Mutations at the interface of an antibody and a DUF2283 protein

The starting design is an antibody Fv that sits across several strands and the neighbouring loops of its target, a DUF2283 domain-containing protein.

Target sequence: MAEEVKKIVNAIPMLLNFPAKRFHVDYDKEADVLYISFERPQKATDTEVTDEGILLRFRENKLVGITILNASRFKVKA

Starting design: VH: QVQLVQSGAEVKKPGASVKVSCKAFGYSYKHYFIHWVRQAPGQGLEWVGWIVPRNDITRYAQKFQGRVTMTRDTSISTAYMELSRLRSDDTAVYYCARFRMKKDTVQGSWGQGTMVTVSS VL: DIQMTQSPSSVSASVGDRVTIACQASQYANYIMNWYQQRPGKAPQLLIYATSNRASGVPSRFSGSGSGTDFTLTINSLQPEDFATYYCQQEWDVRTTFGGGTKLEIK

Modelled complex:
Amino acid sequence: MAEEVKKIVNAIPMLLNFPAKRFHVDYDKEADVLYISFERPQKATDTEVTDEGILLRFRENKLVGITILNASRFKVKA
Amino acid sequence: QVQLVQSGAEVKKPGASVKVSCKAFGYSYKHYFIHWVRQAPGQGLEWVGWIVPRNDITRYAQKFQGRVTMTRDTSISTAYMELSRLRSDDTAVYYCARFRMKKDTVQGSWGQGTMVTVSS
Amino acid sequence: DIQMTQSPSSVSASVGDRVTIACQASQYANYIMNWYQQRPGKAPQLLIYATSNRASGVPSRFSGSGSGTDFTLTINSLQPEDFATYYCQQEWDVRTTFGGGTKLEIK
């Protein structure tokens, strides 16, 4: 089994414990931005920015997605 | 309500730099982008970039990459946009703006604009 | 960068007319689409946020709609104060973009 597949399998418990049932993920490598949608379409109306440079996308009070600025900083070192 | 007040008009020669300031008054920002948008005479709105004052993250329009620097001084609630190697086609009104946020009491607002004229 | 194509670039209309302004994105995304009104000599003012929500104080004759890549601003029963320039703007991509603008002129 490829090492990459093993790493994905290790993430499964975190995905199952998150309350969203759908994850659409787009990585813009040029901008180094990771987009995660919990609904498609999100129809977000509001955005909040954390100290870590994570954008929280809300429709009213429901979290419908996140946008992670400078996403490569979260890479696991070999 | 947040009010954005910009520095005064500037006249510059080609090749010079300009630094425009944008001071926020009222409720202190923490979760805002400060956008910079310019408008050449008789032309449309052109996004220049934004800064997140809280953590100093910036993004610039590709057209301005390498010529624009956005900074801030959070102790005086002020954001700055510096544009270098000015050309005549950089003549425009430069606006700072804060867009709508999740917190219900914060509406989007625009500064009054700063005219930058680049001429020989 | 995402391109926002706004049409028409100008329109002449009379008081009482209905006008529709279109904005098309160059690619699909989960757009937060806003509309701004700009009167001569003034900074832009928010009309519509997140596709269809009117900003505070905006009359009900202004409405927005759209999905995917196609978005519209509709002004029902034009008033004299509505003659201005209108811009669409997307906020999904971290490098936001404006449409080219639509100048609404009195006929």

All structures and outcomes here come from computation, not from experiment. Binder residues carry the prefix H: or L: for the heavy or light chain, target residues carry none, and numbering is sequential along each chain.

H:Phe33, H:Trp50, H:Ile57 and L:Val94 cover a hydrophobic patch made of Val33, Val49, Leu55 and Leu69. Around it, H:Arg54 and H:Arg100 form salt bridges with Asp51 and Asp46. L:Trp92 rests against Tyr35 and Gln42, while L:Asn30 hydrogen-bonds to Ser37 and the Gln42 backbone. Each mutant is made from the best design so far, the baseline, and compared with it.

With H:R54L and H:R59S, predicted affinity probably falls. Leucine still touches Asp51 but cannot pair with its charge. The short serine gives up the hydrogen bonds that H:Arg59 makes to Asn70 and the Ala31 backbone. Either loss could matter, and neither mutation is kept.

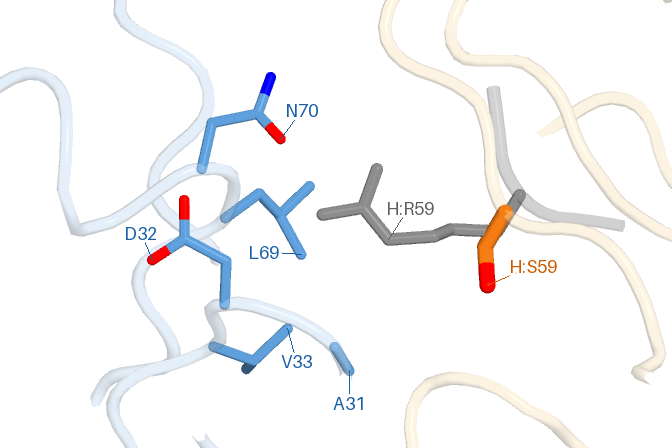
H:R59S near Ala31 and Asn70, with the old side chain gray, the new one orange and target residues blue. Only one of the repeated predictions is pictured each time, with dashes for its possible hydrogen bonds; the description keeps to bonds found in a majority of the models.

Pairing H:F33W with H:R59F leaves predicted affinity about the same. Tryptophan covers Val49 and Leu55 as H:Phe33 does, and H:Phe59 trades hydrogen bonds for packing against Ala31, Val33 and Leu69. Nonpolar contact may make up for the lost polar bonds. The baseline stands.

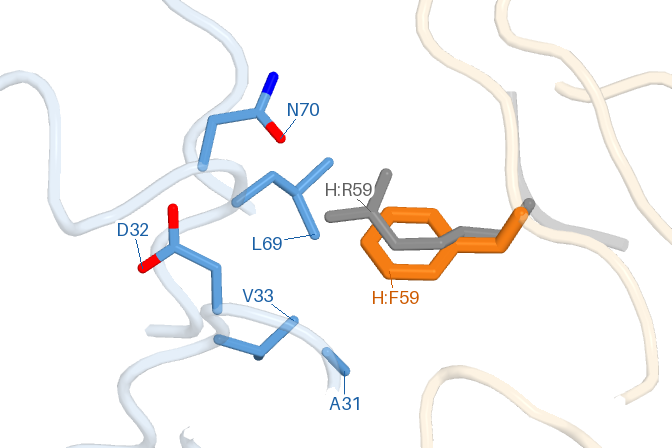
H:R59F beside Ala31, Val33, Leu69 and Asn70.

The mutant carrying H:W50V, L:N30G and L:Y49G is a far poorer predicted binder. It cannot be placed reliably on the target, so only the old contacts offer clues. It removes the large ring on Leu69, the amide beside Ser37 and Gln42, and a framework tyrosine that grazes Thr45. Their separate costs are unknown.

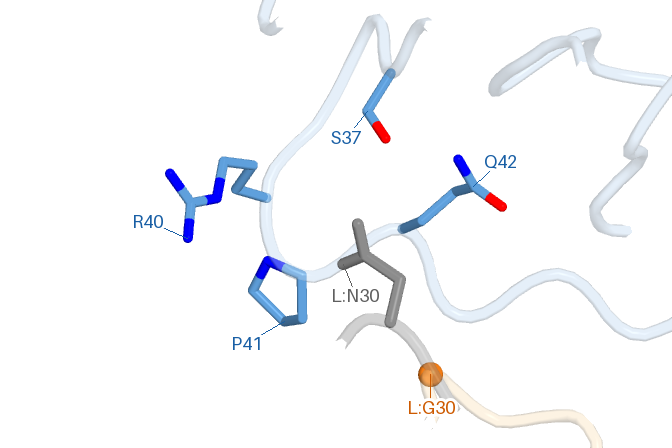
L:N30G with Ser37, Arg40, Pro41 and Gln42.

Together, L:I32L and L:E91T are predicted to destabilize the complex. Local contacts do not explain this well, since leucine still meets Ala44 and threonine, like the glutamate, only brushes Arg57. Farther away, H:Arg100 loses its hydrogen bond to the Thr45 backbone, which may contribute.

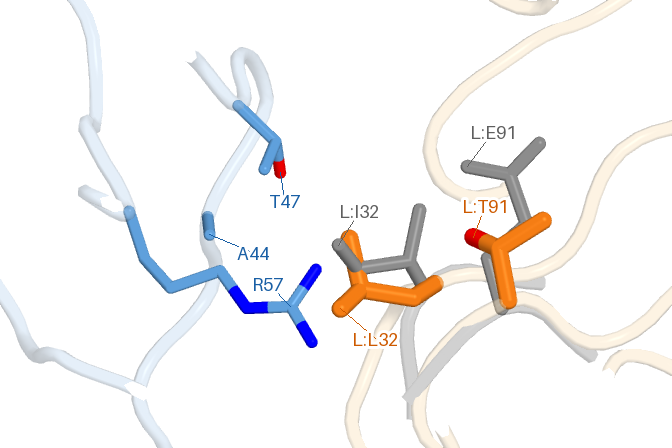
L:I32L and L:E91T near Ala44, Thr47 and Arg57.

With H:R54K, L:N30D and L:D93E, predicted affinity rises. Lysine preserves the salt bridge to Asp51. L:Asp30 keeps the asparagine's contacts, adding packing against Pro41 and a main-chain hydrogen bond with Lys43. L:Glu93, replacing an aspartate that hardly reaches Tyr35, lies near Asp28, where like charges would normally repel. No single mutation can take the credit, and all three enter the baseline.

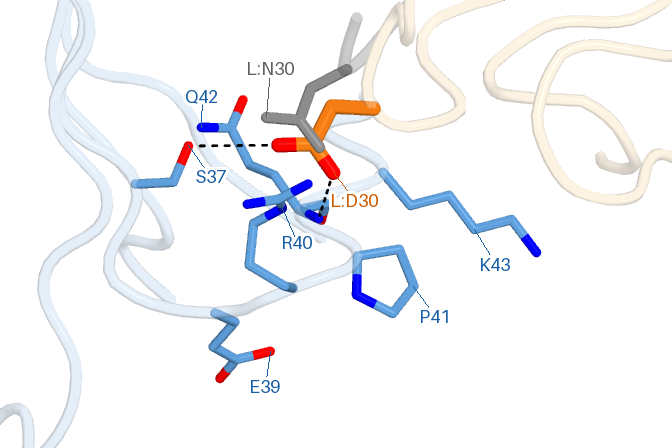
L:N30D beside Ser37, Pro41, Gln42 and Lys43.

The single reversal L:D30N is predicted to stabilize the complex further and is carried forward. Asparagine holds the Gln42 and Lys43 backbone bonds, though not the Ser37 and Pro41 contacts, so the contacts alone do not explain the gain. The result does suggest that the previous improvement comes from H:R54K, L:D93E or both.

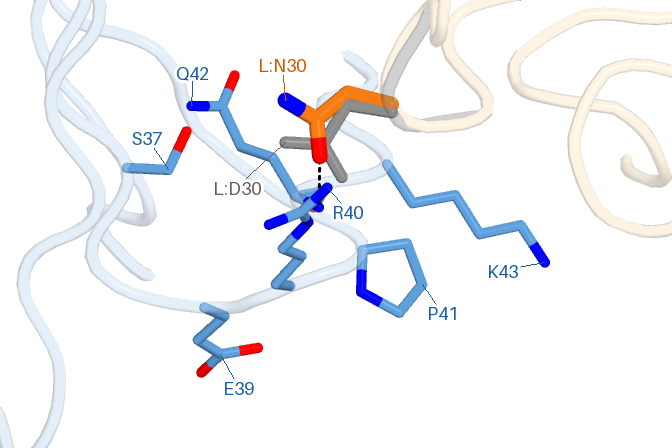
L:D30N beside Ser37, Pro41, Gln42 and Lys43.

Combining H:V52L and H:K102T gives a better predicted binder. The longer leucine packs against Val49, which valine scarcely reaches. Threonine stays on Asp46 but gives up the lysine's salt bridge to Glu48. Next door, H:Met101 now lies against Thr47 and makes a main-chain hydrogen bond with it, while H:Phe33 gains Leu69. Fuller hydrophobic packing and a closer fit to this strand plausibly outweigh the lost charge pair. Both mutations join the baseline.

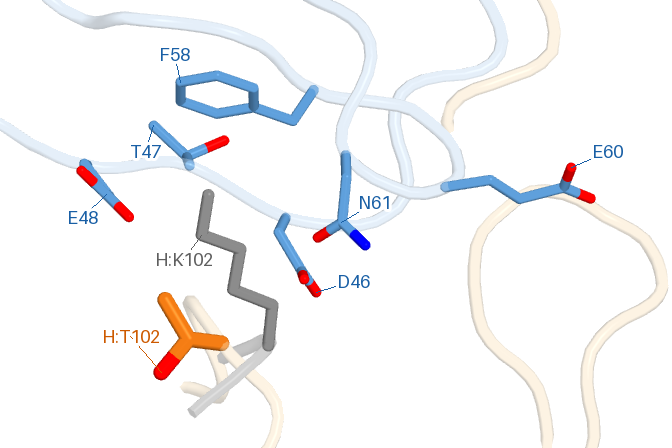
H:K102T with Asp46, Thr47, Glu48 and Phe58.

H:N55L, H:M101Q and L:A50E together make little difference to predicted affinity and are not kept. Leucine replaces a hydrogen bond to the Asp51 backbone with packing, and the H:Lys54 salt bridge disappears. Glutamine preserves the methionine's hold on Thr47 and adds a hydrogen bond, while L:Glu50 reaches Lys43 as well as Thr45. Gains and losses may cancel.

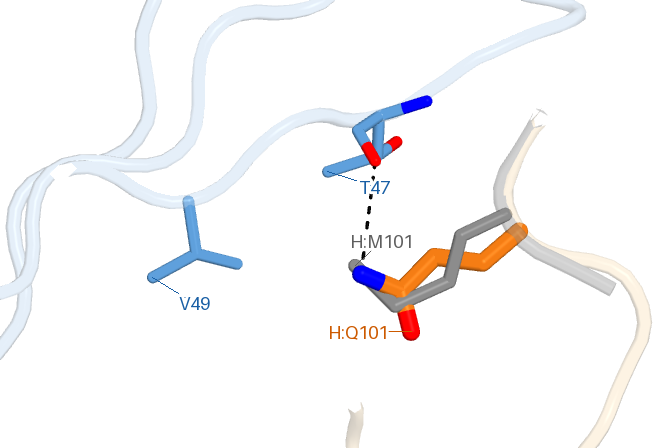
H:M101Q next to Thr47 and Val49.

Predicted affinity falls sharply with H:L52V and L:Y28N. Valine draws back from Val49, and H:Phe33 loses Leu69. In the light chain, the tyrosine ring lies against Arg40, whereas asparagine finds no lasting partner. Both mutations shrink a packing side chain, so either could be responsible.

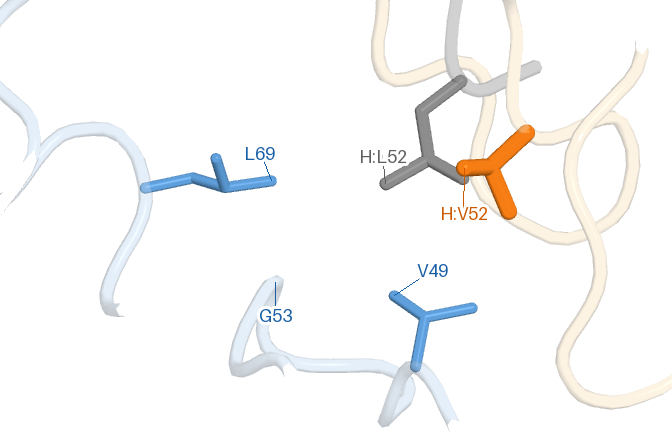
H:L52V with Val49, Gly53 and Leu69.

On its own, H:M101K yields a poorer predicted binder. The packing and main-chain hydrogen bond with Thr47 both go, and lysine merely skims Asp46, Thr47 and Glu48. A positive charge looks attractive near two acidic residues, but no salt bridge forms. A close fit to the strand appears to matter more here.

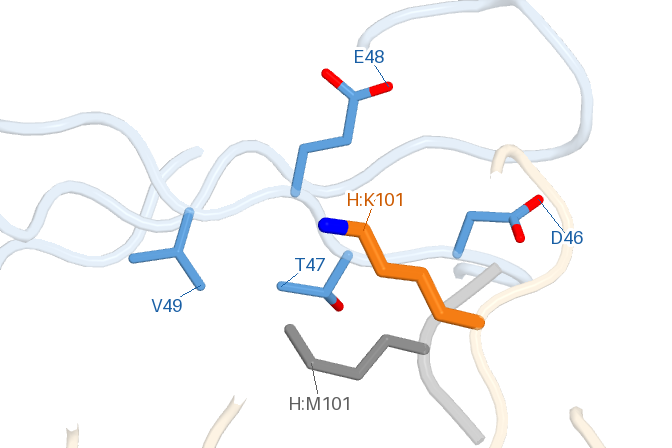
H:M101K along Asp46, Thr47, Glu48 and Val49.

Introducing L:N30D into the present baseline leaves predicted affinity essentially level, so asparagine stays. Aspartate bonds to the Gln42 and Lys43 backbone and adds Pro41 packing, while L:Ile32 and L:Ser52 let go of Lys43. The earlier preference for asparagine thus seems to depend on the rest of the interface.

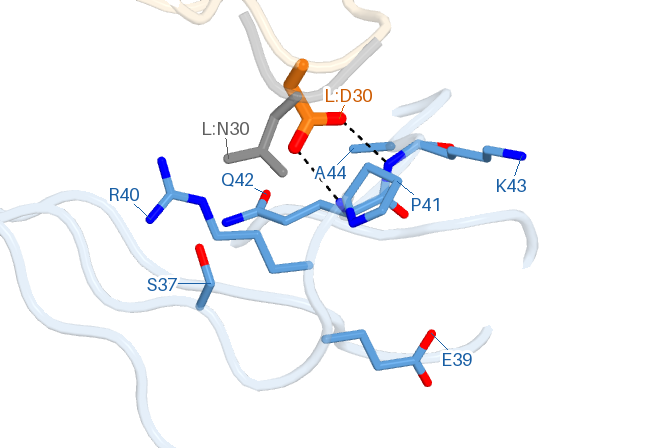
L:N30D near Arg40, Pro41, Gln42 and Lys43.

The combination of L:Y28N, L:A50D and L:T51D is predicted to destabilize the complex severely. The old residues touch Arg40, Thr45 and, faintly, Lys43, but none of the replacements holds a contact. The binder shifts on the target, and the salt bridge from H:Arg100 to Asp46 breaks. Two adjacent carboxylates may be costly to accommodate, though the missing tyrosine is also a suspect.

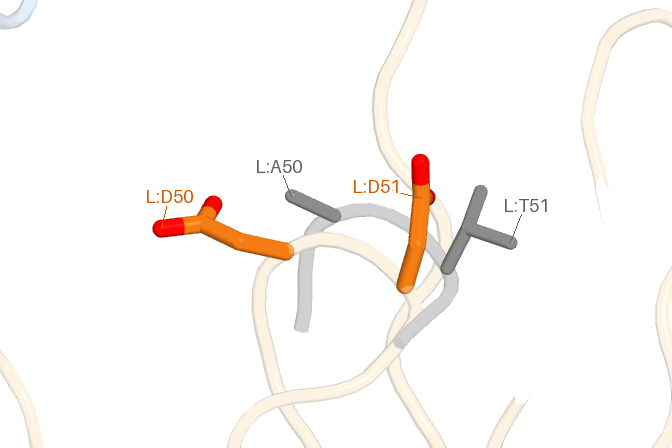
L:A50D and L:T51D, with the old binder laid onto the new pose and no target residue near enough to draw.

A much poorer predicted binder results from H:H31Q, H:L52I and L:N30L. Glutamine loses the histidine's marginal contacts with Val49 and Asp51, and isoleucine still meets Val49. L:Leu30 rests on Arg40 and abandons the bonds to Gln42 and Lys43. Its side chain cannot hydrogen-bond as asparagine and aspartate do, making it a plausible cause, although it is not tested alone.

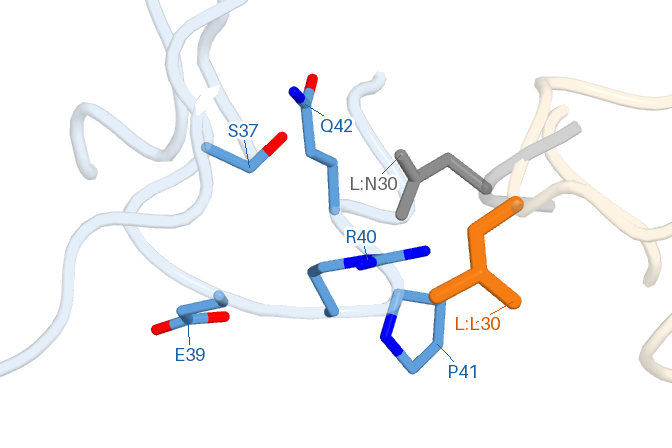
L:N30L with Ser37, Arg40, Pro41 and Gln42.

With H:M101R and L:Y31I, predicted affinity falls steeply. Arginine, like lysine, fails to hold Thr47, and the adjacent H:Arg100 loses its bonds to Thr45 and Asp46. Isoleucine does not replace the tyrosine's packing against Pro41 and Lys43. The damage may therefore lie in both chains.

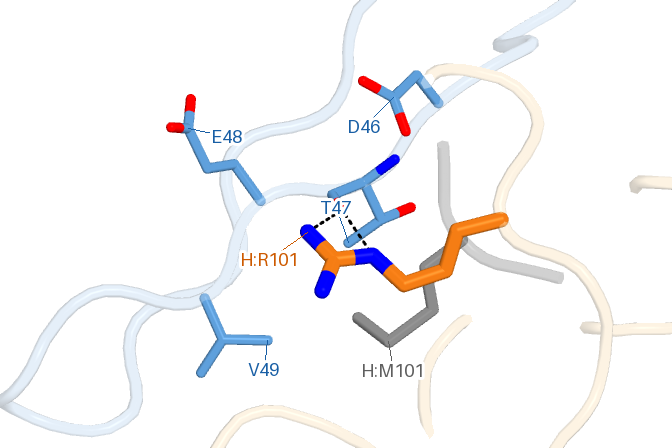
H:M101R beside Asp46, Thr47, Glu48 and Val49.

H:M101K, L:R54L and L:W92L are together predicted to destabilize the complex greatly. Lysine again leaves Thr47, this time settling against Glu48. L:Leu92 loses the tryptophan's packing against Tyr35 and Gln42 and its backbone bond to Arg57, while neither L:Arg54 nor its replacement engages the target. The drop exceeds that of H:M101K alone, which suggests an added cost from losing the broad ring.

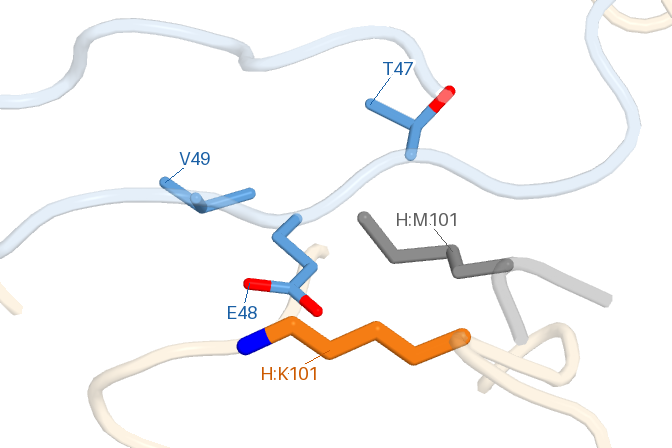
H:M101K near Thr47, Glu48 and Val49.

The best design overall carries H:V52L, H:R54K, H:K102T and L:D93E, and it is a far better predicted binder than the start.

Final design: VH: QVQLVQSGAEVKKPGASVKVSCKAFGYSYKHYFIHWVRQAPGQGLEWVGWILPKNDITRYAQKFQGRVTMTRDTSISTAYMELSRLRSDDTAVYYCARFRMTKDTVQGSWGQGTMVTVSS VL: DIQMTQSPSSVSASVGDRVTIACQASQYANYIMNWYQQRPGKAPQLLIYATSNRASGVPSRFSGSGSGTDFTLTINSLQPEDFATYYCQQEWEVRTTFGGGTKLEIK

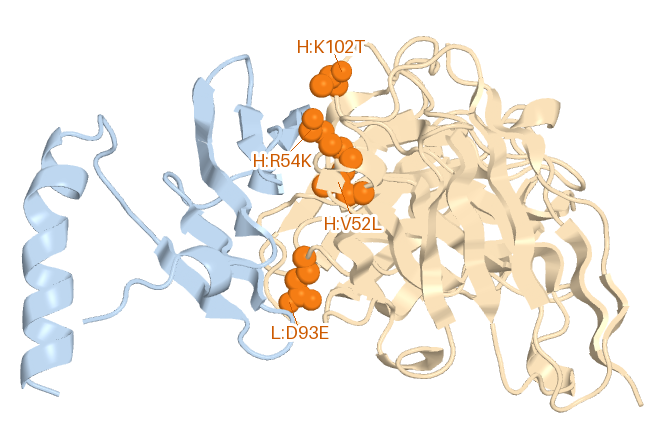
The whole final complex, with the target pale blue, the binder pale orange and side chains that differ from the start as orange spheres.

Against this target, the predictions favor generous nonpolar cover of Val33, Val49, Leu55 and Leu69, supplied by the aromatic H:Phe33 and H:Trp50 and the aliphatic H:Leu52, H:Ile57 and L:Val94. They favor positive side chains where salt bridges actually form, with H:Lys54 at Asp51 and H:Arg100 at Asp46. H:Met101, followed by the small H:Thr102, lies close along the Thr47 strand, and glutamine appears able to fill the methionine's role.

Around Tyr35 and the loop from Arg40 to Lys43, the favored designs have rings at L:Tyr28, L:Tyr31 and L:Trp92, and a small hydrogen-bonding residue at L:30, where asparagine does at least as well as aspartate. The predictions disfavor lysine, and probably arginine, at H:101 despite the acidic neighbours. They also argue against shrinking the interface aromatics, putting glycine or leucine at L:30, and placing aspartates at both L:50 and L:51, though these warnings rest on mutants with several changes at once.